# A minibinder against an anti-sigma factor antagonist

The starting design is a 75-residue helical minibinder that lays its third helix against an anti-sigma factor antagonist from an Armatimonadota bacterium.

Target sequence: MAGVLDAGLTIQVSRETEAVRVTLAGTLDSETAAQVRSQLKPMLRDSPGTLLIDLNGVSYVDRPGVDALVHAARVAHRLGGRVALVHCPDQVHRMLAALGRDRLFTYQ

Starting binder: MSEEKREILARIIELMLSNPETLSPKDRAKLEFYYSAVKKGIITKEQVEDVLDIFAAWSMDNPAGEEFLPYLDLA

Modelled complex:
């Protein structure tokens, strides 16, 4: 096998006029879910508008990773904001639907 | 709601009421009411969703909540 697979997650934040965009790249799983929650916390607390979570670069997702997205959506809803998933992979959408939580998001 | 799910919900409410420093007075009052409803088996789906929303926000400041994050789909 070539080199060590980087199982980490890269998180990039870009502030747009009416939204904050968070671009995730890499693995969204039990090892990175806490990183996602930690990085999203100030944005959810301080910017109760639209949070765009861009999943175009996500190559692997499991249930703890999806739980982090659900957590973000519930916090946003509580604080008067909303979460949109951008480039949401079909697998993620199906996992959310199976949990009955796909309606917590909009999709772009 | 199954008895197991009700017990988990009760434990989530107990955890928050035992660590109430970041709860608003309104949320605390709601949780006390919801706890009684859980114990009586009369909590509605809408009320369960409200508990989970309060819990999600509370957990941002309370690491003790981390073990219950998988249950944000209880409703």
């Amino acid at each position: 096998m070539a080199g060590v697979l980087d199982a980490g997650l890269t998180i990039q934040v870009s502030r747009e006029t009416e939204a904050v965009r968070v671009t995730l790249a890499g693995t969204l799983d039990s090892e990175t879910a806490a990183q996602v929650r930690s990085q999203l916390k100030p944005m959810l607390r301080d910017s109760p508008g639209t949070l765009l979570i861009d999943l175009n670069g996500v190559s692997y997702v499991d249930r703890p990773g999806v739980d982090a997205l659900v957590h973000a959506a519930r916090v946003a809803h509580r604080l008067g904001g909303r979460v949109a998933l951008v480039h949401c992979p079909d697998q993620v959408h199906r996992m959310l639907a199976a949990l009955g939580r796909d309606r917590l998001f909009t999709y772009q | 709601m199954s008895e197991e799910k009700r017990e988990i919900l009760a434990r989530i409410i107990e955890l928050m009421l035992s660590n109430p420093e970041t709860l608003s007075p309104k949320d605390r009052a709601k949780l006390e009411f919801y706890y009684s409803a859980v114990k009586k088996g009369i909590i509605t789906k809408e009320q369960v969703e409200d508990v989970l929303d309060i819990f999600a926000a509370w957990s941002m400041d309370n690491p003790a909540g981390e073990e219950f994050l998988p249950y944000l789909d209880l409703a």

The target presents a positively charged, helical face. The binder's E49 and D53 form salt bridges with the target's R74, D27 and D50 with R78, D61 with K41 and R45, and E66 with R37. The binder's A56 and M60 sit amid these pairs, while its tail brings L72 and D73 toward the target's V70 and R63.

Every structure and binding verdict here is computed, and none has been measured. Each design makes one or more swaps in the parent, the best binder so far, and is compared with it.

## The middle of helix 3 and the tail

What does A56W do? It is predicted to be severely damaging. The binder's alanine rests against the target's R74 and makes a backbone hydrogen bond with H71. With tryptophan, no reliable complex emerges, probably because the ring has no room.

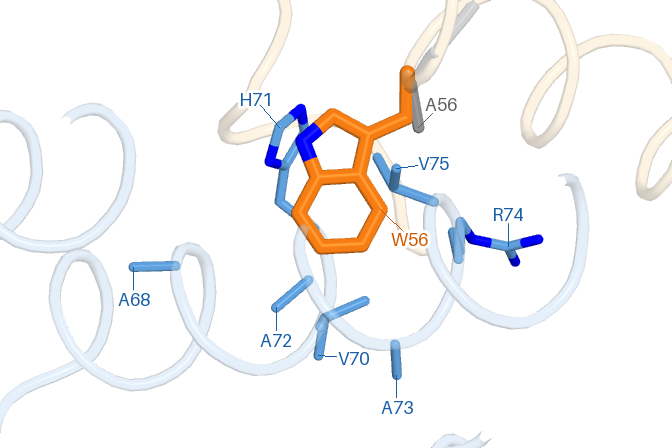
A56W overlaid on the parent's pose near the target's H71 and R74, with the old side chain gray, the new one orange and target residues blue. These views use one predicted model apiece and draw its polar contacts as dashes; the text counts only contacts that most of the models share.

How does D73F fare in the tail? This design is a poorer predicted binder. Aspartate pairs with the target's R63, whereas phenylalanine spreads over R63, D67, V70, L99 and R101. The extra packing apparently cannot repay the lost salt bridge, and the binder's D61 also lets go of the target's K41.

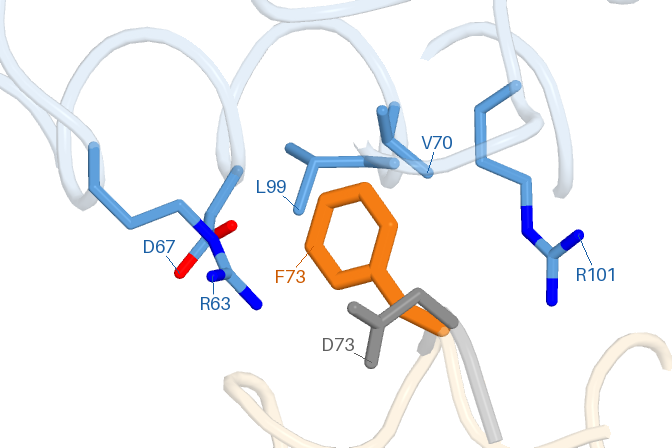
D73F beside the target's R63, D67, V70, L99 and R101.

What about A56R+L72R? The pair is predicted to be highly deleterious, leaving no trustworthy pose. The binder's L72 normally lies against the target's V70, H71 and R74. Both swaps bring bulk and positive charge toward R74, so either could be responsible.

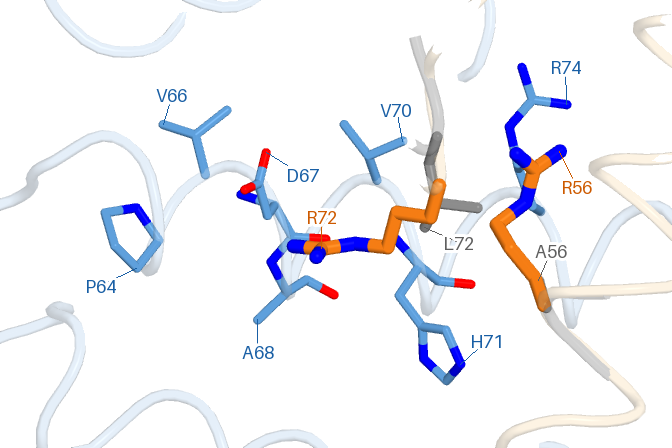
A56R+L72R overlaid on the parent's pose near the target's V70, H71 and R74.

## An outer loop and the charged rim

Does N19Q matter? It is predicted to be neutral. Neither amide makes steady contact with the target from this loop, and the parent stays.

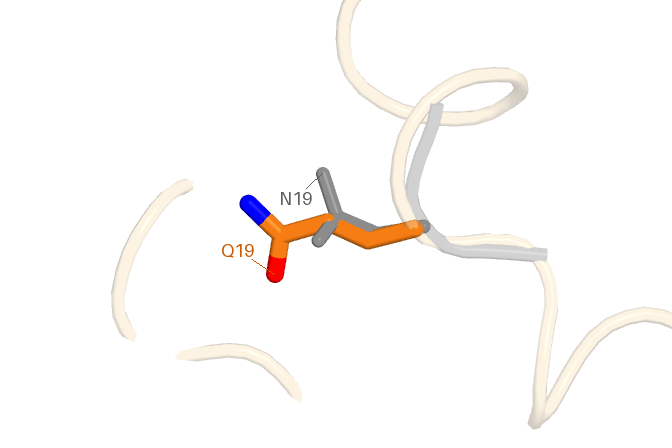
N19Q, with no target residue near enough to draw.

What happens with K30R+D61E? Together they are predicted to be deleterious. The binder's position 30 still holds a positive charge near the target's R78, and position 61 still pairs with K41 and R45. These unchanged contacts do not explain the loss.

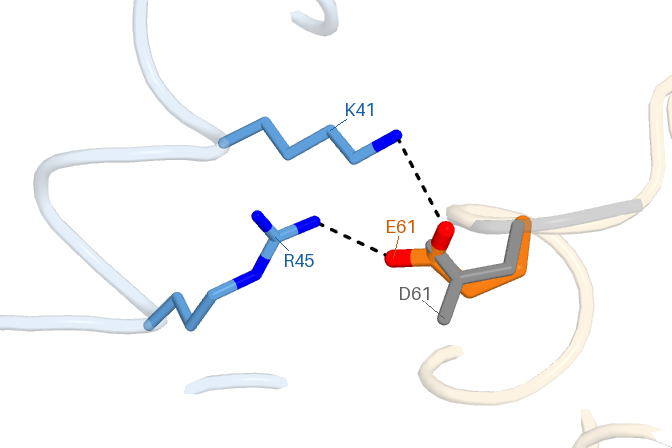
D61E with the target's K41 and R45.

Where does A57E lead? It gives a better predicted binder and becomes the parent. Alanine only grazes the target's V75 and R78, but glutamate reaches R78 and forms a salt bridge. That new charge pair is the likely gain, even though the binder's L69 slips off the target's H71.

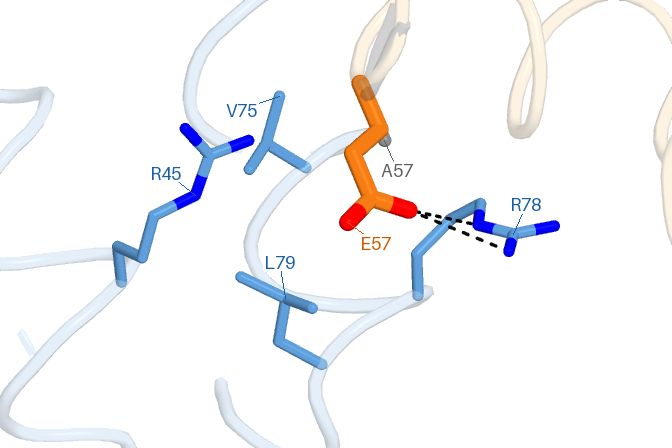
A57E among the target's R45, V75, R78 and L79.

And D50S, on the same helix? The prediction is that it is very damaging. In this parent, D50 only brushes the target's R78, and serine has no steady contact. The binder's D53 and L72 also lose some packing. Such small changes hardly explain the drop, though the acid may help at a distance on so positive a surface.

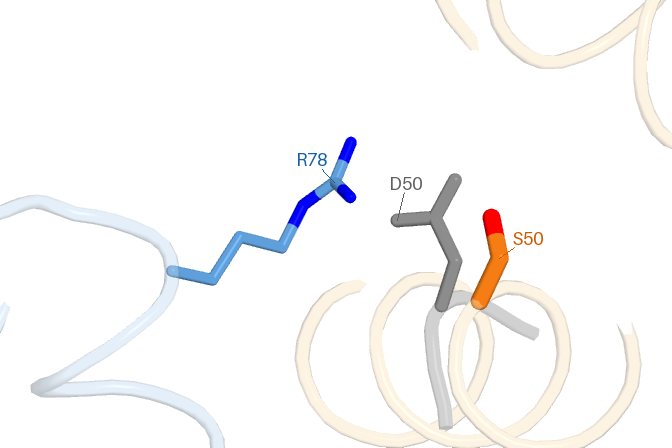
D50S near the target's R78.

## Helix 2, the tail and their neighbors

What comes of V38A+D73Y? The combination is predicted to be advantageous, and both swaps are carried forward. The binder's position 38 has no steady target contact before or after. Tyrosine gives up the salt bridge to the target's R63, covers the same patch as phenylalanine did, and adds a hydrogen bond to D67. Its hydroxyl may be what distinguishes the two rings, although they were tested in different parents.

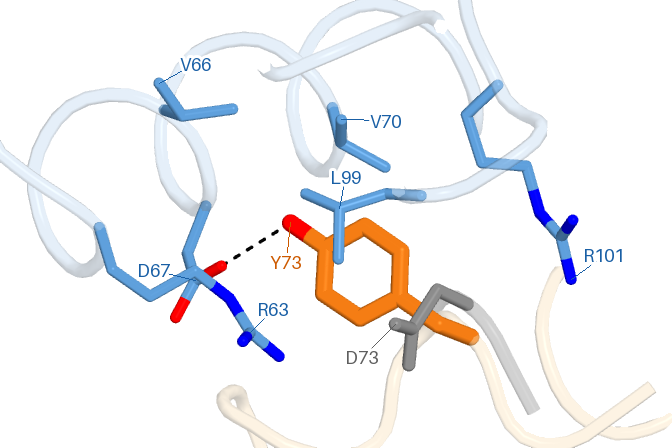
D73Y with the target's R63, D67, V70, L99 and R101.

What does Y73D show, with A38 kept? The reversal is a poorer predicted binder. Aspartate regains the target's R63 as a charge partner but loses the broad packing and the bond to D67. This isolates tyrosine as a contributor, while the value of V38A remains unknown.

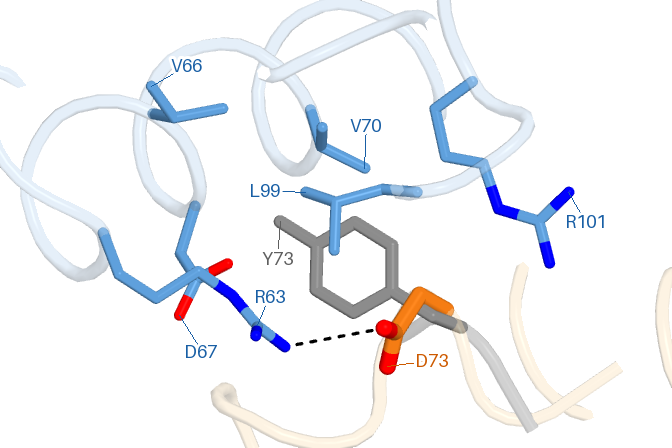
Y73D with the target's R63, D67, V70, L99 and R101.

How does A56R+L72T turn out? It is predicted to be badly damaging, with no dependable pose. Threonine offers less greasy surface than leucine for the target's V70 and H71. Arginine at the binder's position 56 is again a suspect, but the swaps cannot be separated.

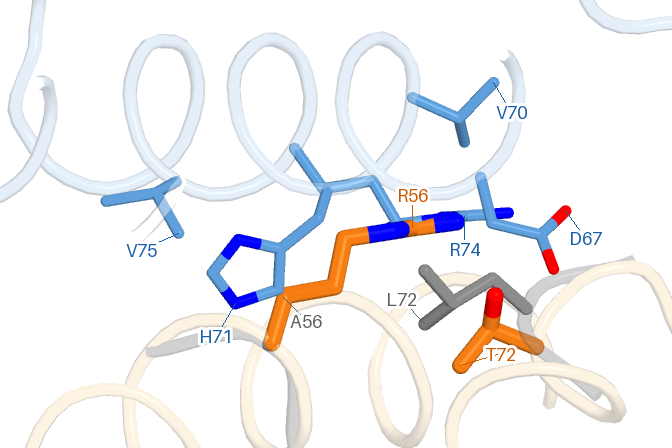
A56R+L72T overlaid on the parent's pose near the target's V70, H71 and R74.

What is the effect of D27I? It is predicted to be strongly deleterious. Aspartate reaches from the binder's helix 2 to pair with the target's R78, which isoleucine scarcely touches. R78 seems to want this acid even with the binder's E57 present.

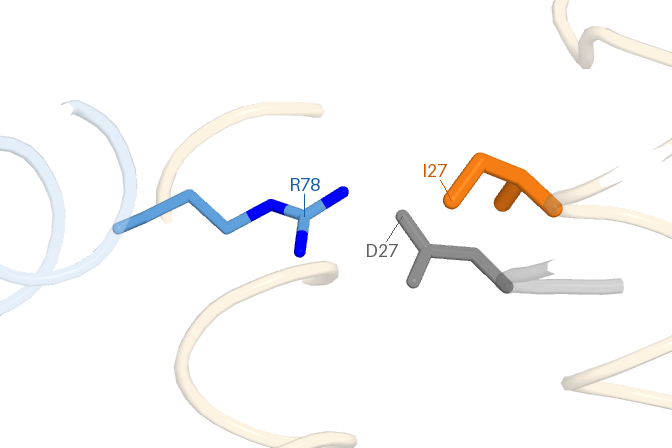
D27I beside the target's R78.

What follows from E49R+L69V? The result is a far poorer predicted binder. The binder's E49 bridges the target's R74 and R101, and arginine keeps neither bridge. Valine at 69 meets the target's H71 where leucine met R37. The charge reversal is the likelier cause, though it is not tested alone.

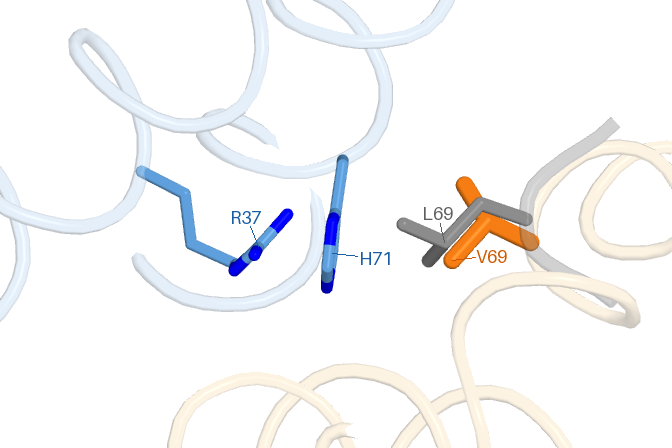
L69V with the target's R37 and H71.

How does the tail take L72N+Y73D? The pair is predicted to be very deleterious. Asparagine still touches the target's V70 but loses H71, and aspartate keeps only a salt bridge to R63. The drop exceeds that of Y73D alone, suggesting that leucine's hydrophobic packing matters too.

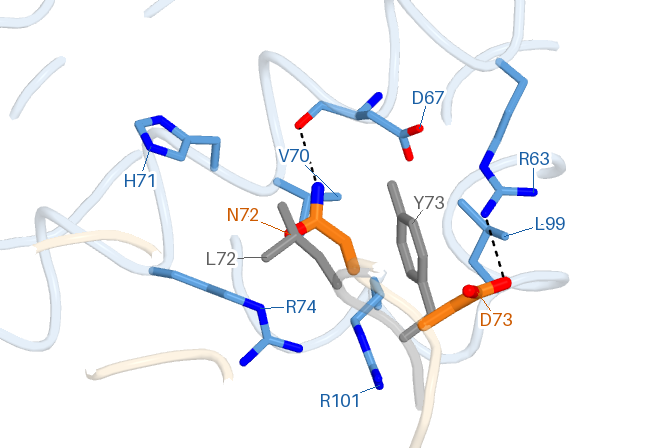
L72N+Y73D with the target's R63, D67, V70, H71 and R74.

## Along helix 3

What does E57R change? It makes a much poorer predicted binder. The salt bridge to the target's R78 disappears, and the new arginine merely grazes R45. The whole pose shifts, parting the binder's D27 from R78 and its E49 from R74, plausibly through charge repulsion.

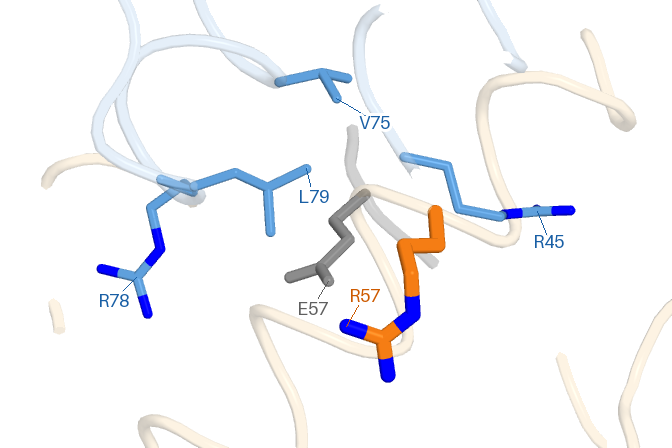
E57R among the target's R45, V75, R78 and L79.

And E57I+D61E? This design is predicted to be heavily damaging. Isoleucine nestles against the target's V75, R78 and L79 but cannot form glutamate's salt bridge, while the binder's E61 keeps K41 and R45. Packing may be a poor substitute for charge, but D61E, also present in an earlier losing pair, could share the blame.

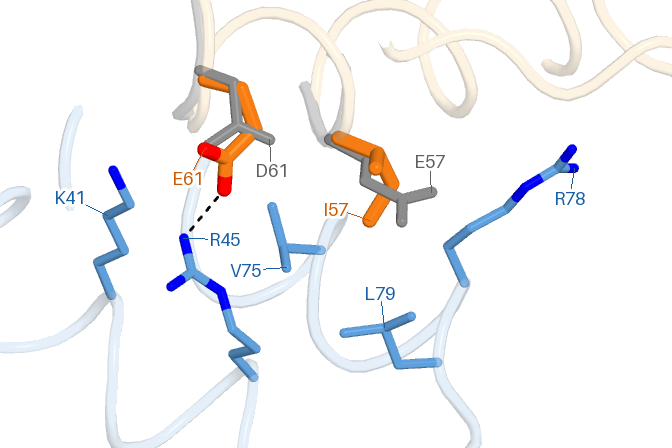
E57I+D61E with the target's K41, R45, V75, R78 and L79.

How is A56Y received? It is predicted to be sharply deleterious. Alanine's close fit against the target's H71 and R74 gives way to no credible pose. Every larger residue tried here has ended this way, which points to a lack of space.

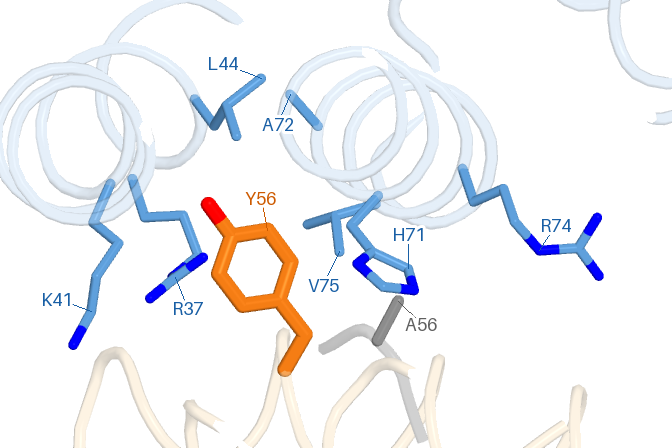
A56Y with the target's H71, R74, V75 and their neighbors.

What about D53L? It yields a far poorer predicted binder, with no reliable placement. Aspartate pairs with the target's R74 and lies against R78. Leucine is similar in size but uncharged, so the acid probably anchors the helix between these arginines.

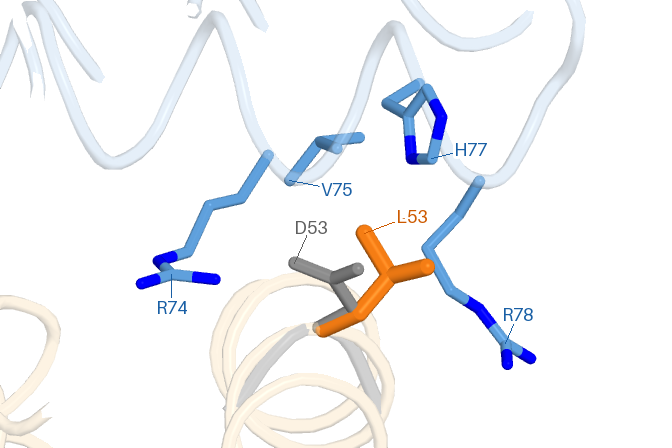
D53L overlaid on the parent's pose near the target's R74, V75, H77 and R78.

Where does E57G+E66S land? It is predicted to be seriously damaging. The binder loses its salt bridge from 57 to the target's R78 and the one from 66 to R37. Glycine may also loosen the helix, and no one effect can be singled out.

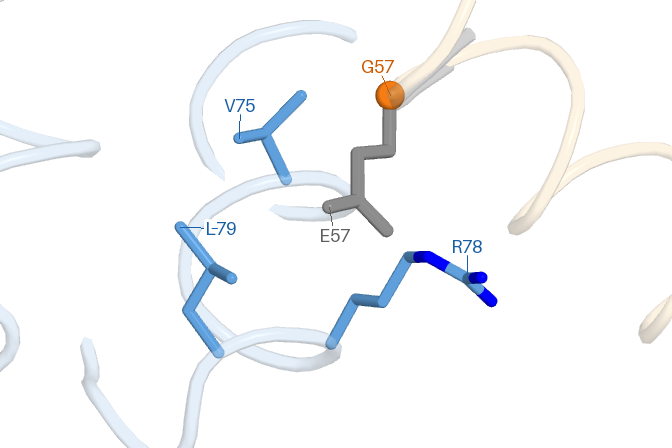
E57G near the target's V75, R78 and L79.

What does E57A do alone? This reversal is predicted to be deleterious. Alanine again makes only glancing contact with the target's V75 and R78, supporting the idea that glutamate earns its place through the salt bridge.

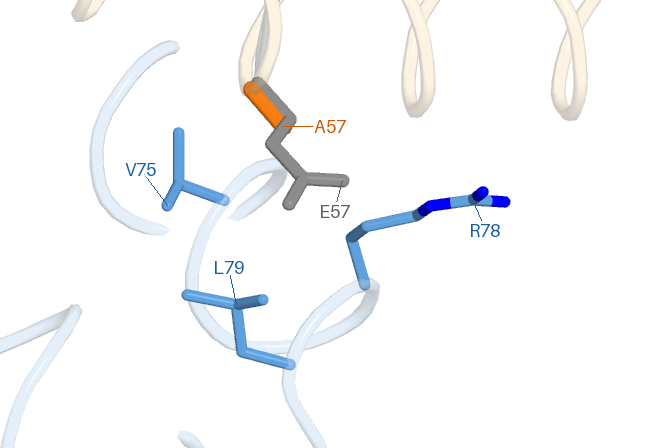
E57A near the target's V75, R78 and L79.

## What this target wants

The best design carries V38A+A57E+D73Y. It is a far better predicted binder than the start, with a confidently modelled interface.

Final binder: MSEEKREILARIIELMLSNPETLSPKDRAKLEFYYSAAKKGIITKEQVEDVLDIFAEWSMDNPAGEEFLPYLYLA

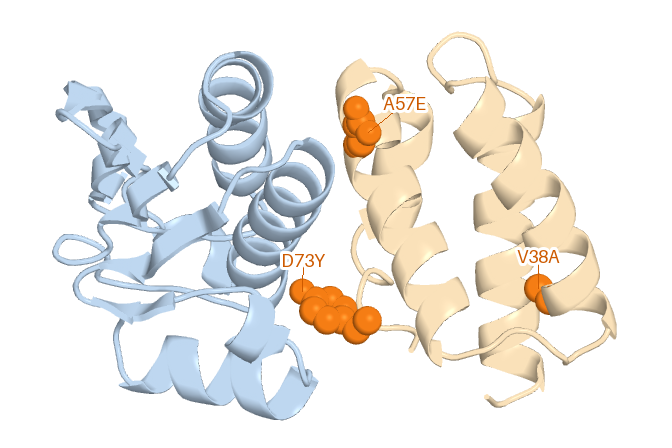
The final complex, with the target pale blue, the binder pale orange and the changed side chains as orange spheres.

The predictions favor acids facing the target's arginines: the binder's D53 at R74, and D27 and E57 at R78. D50 is also worth keeping despite its faint contact. The binder's E49, D61 and E66 form salt bridges too, though the evidence for them comes only from paired swaps.

They also favor a small residue at binder position 56, where alanine fits against the target's H71 and R74. In the tail, they prefer leucine at 72 and tyrosine at 73, whose ring covers the target's V70 and L99 and which can hydrogen-bond to D67. The changes to avoid are bulk at 56, polar residues at 72, and neutral or positive side chains in place of the acids around the target's R74 and R78.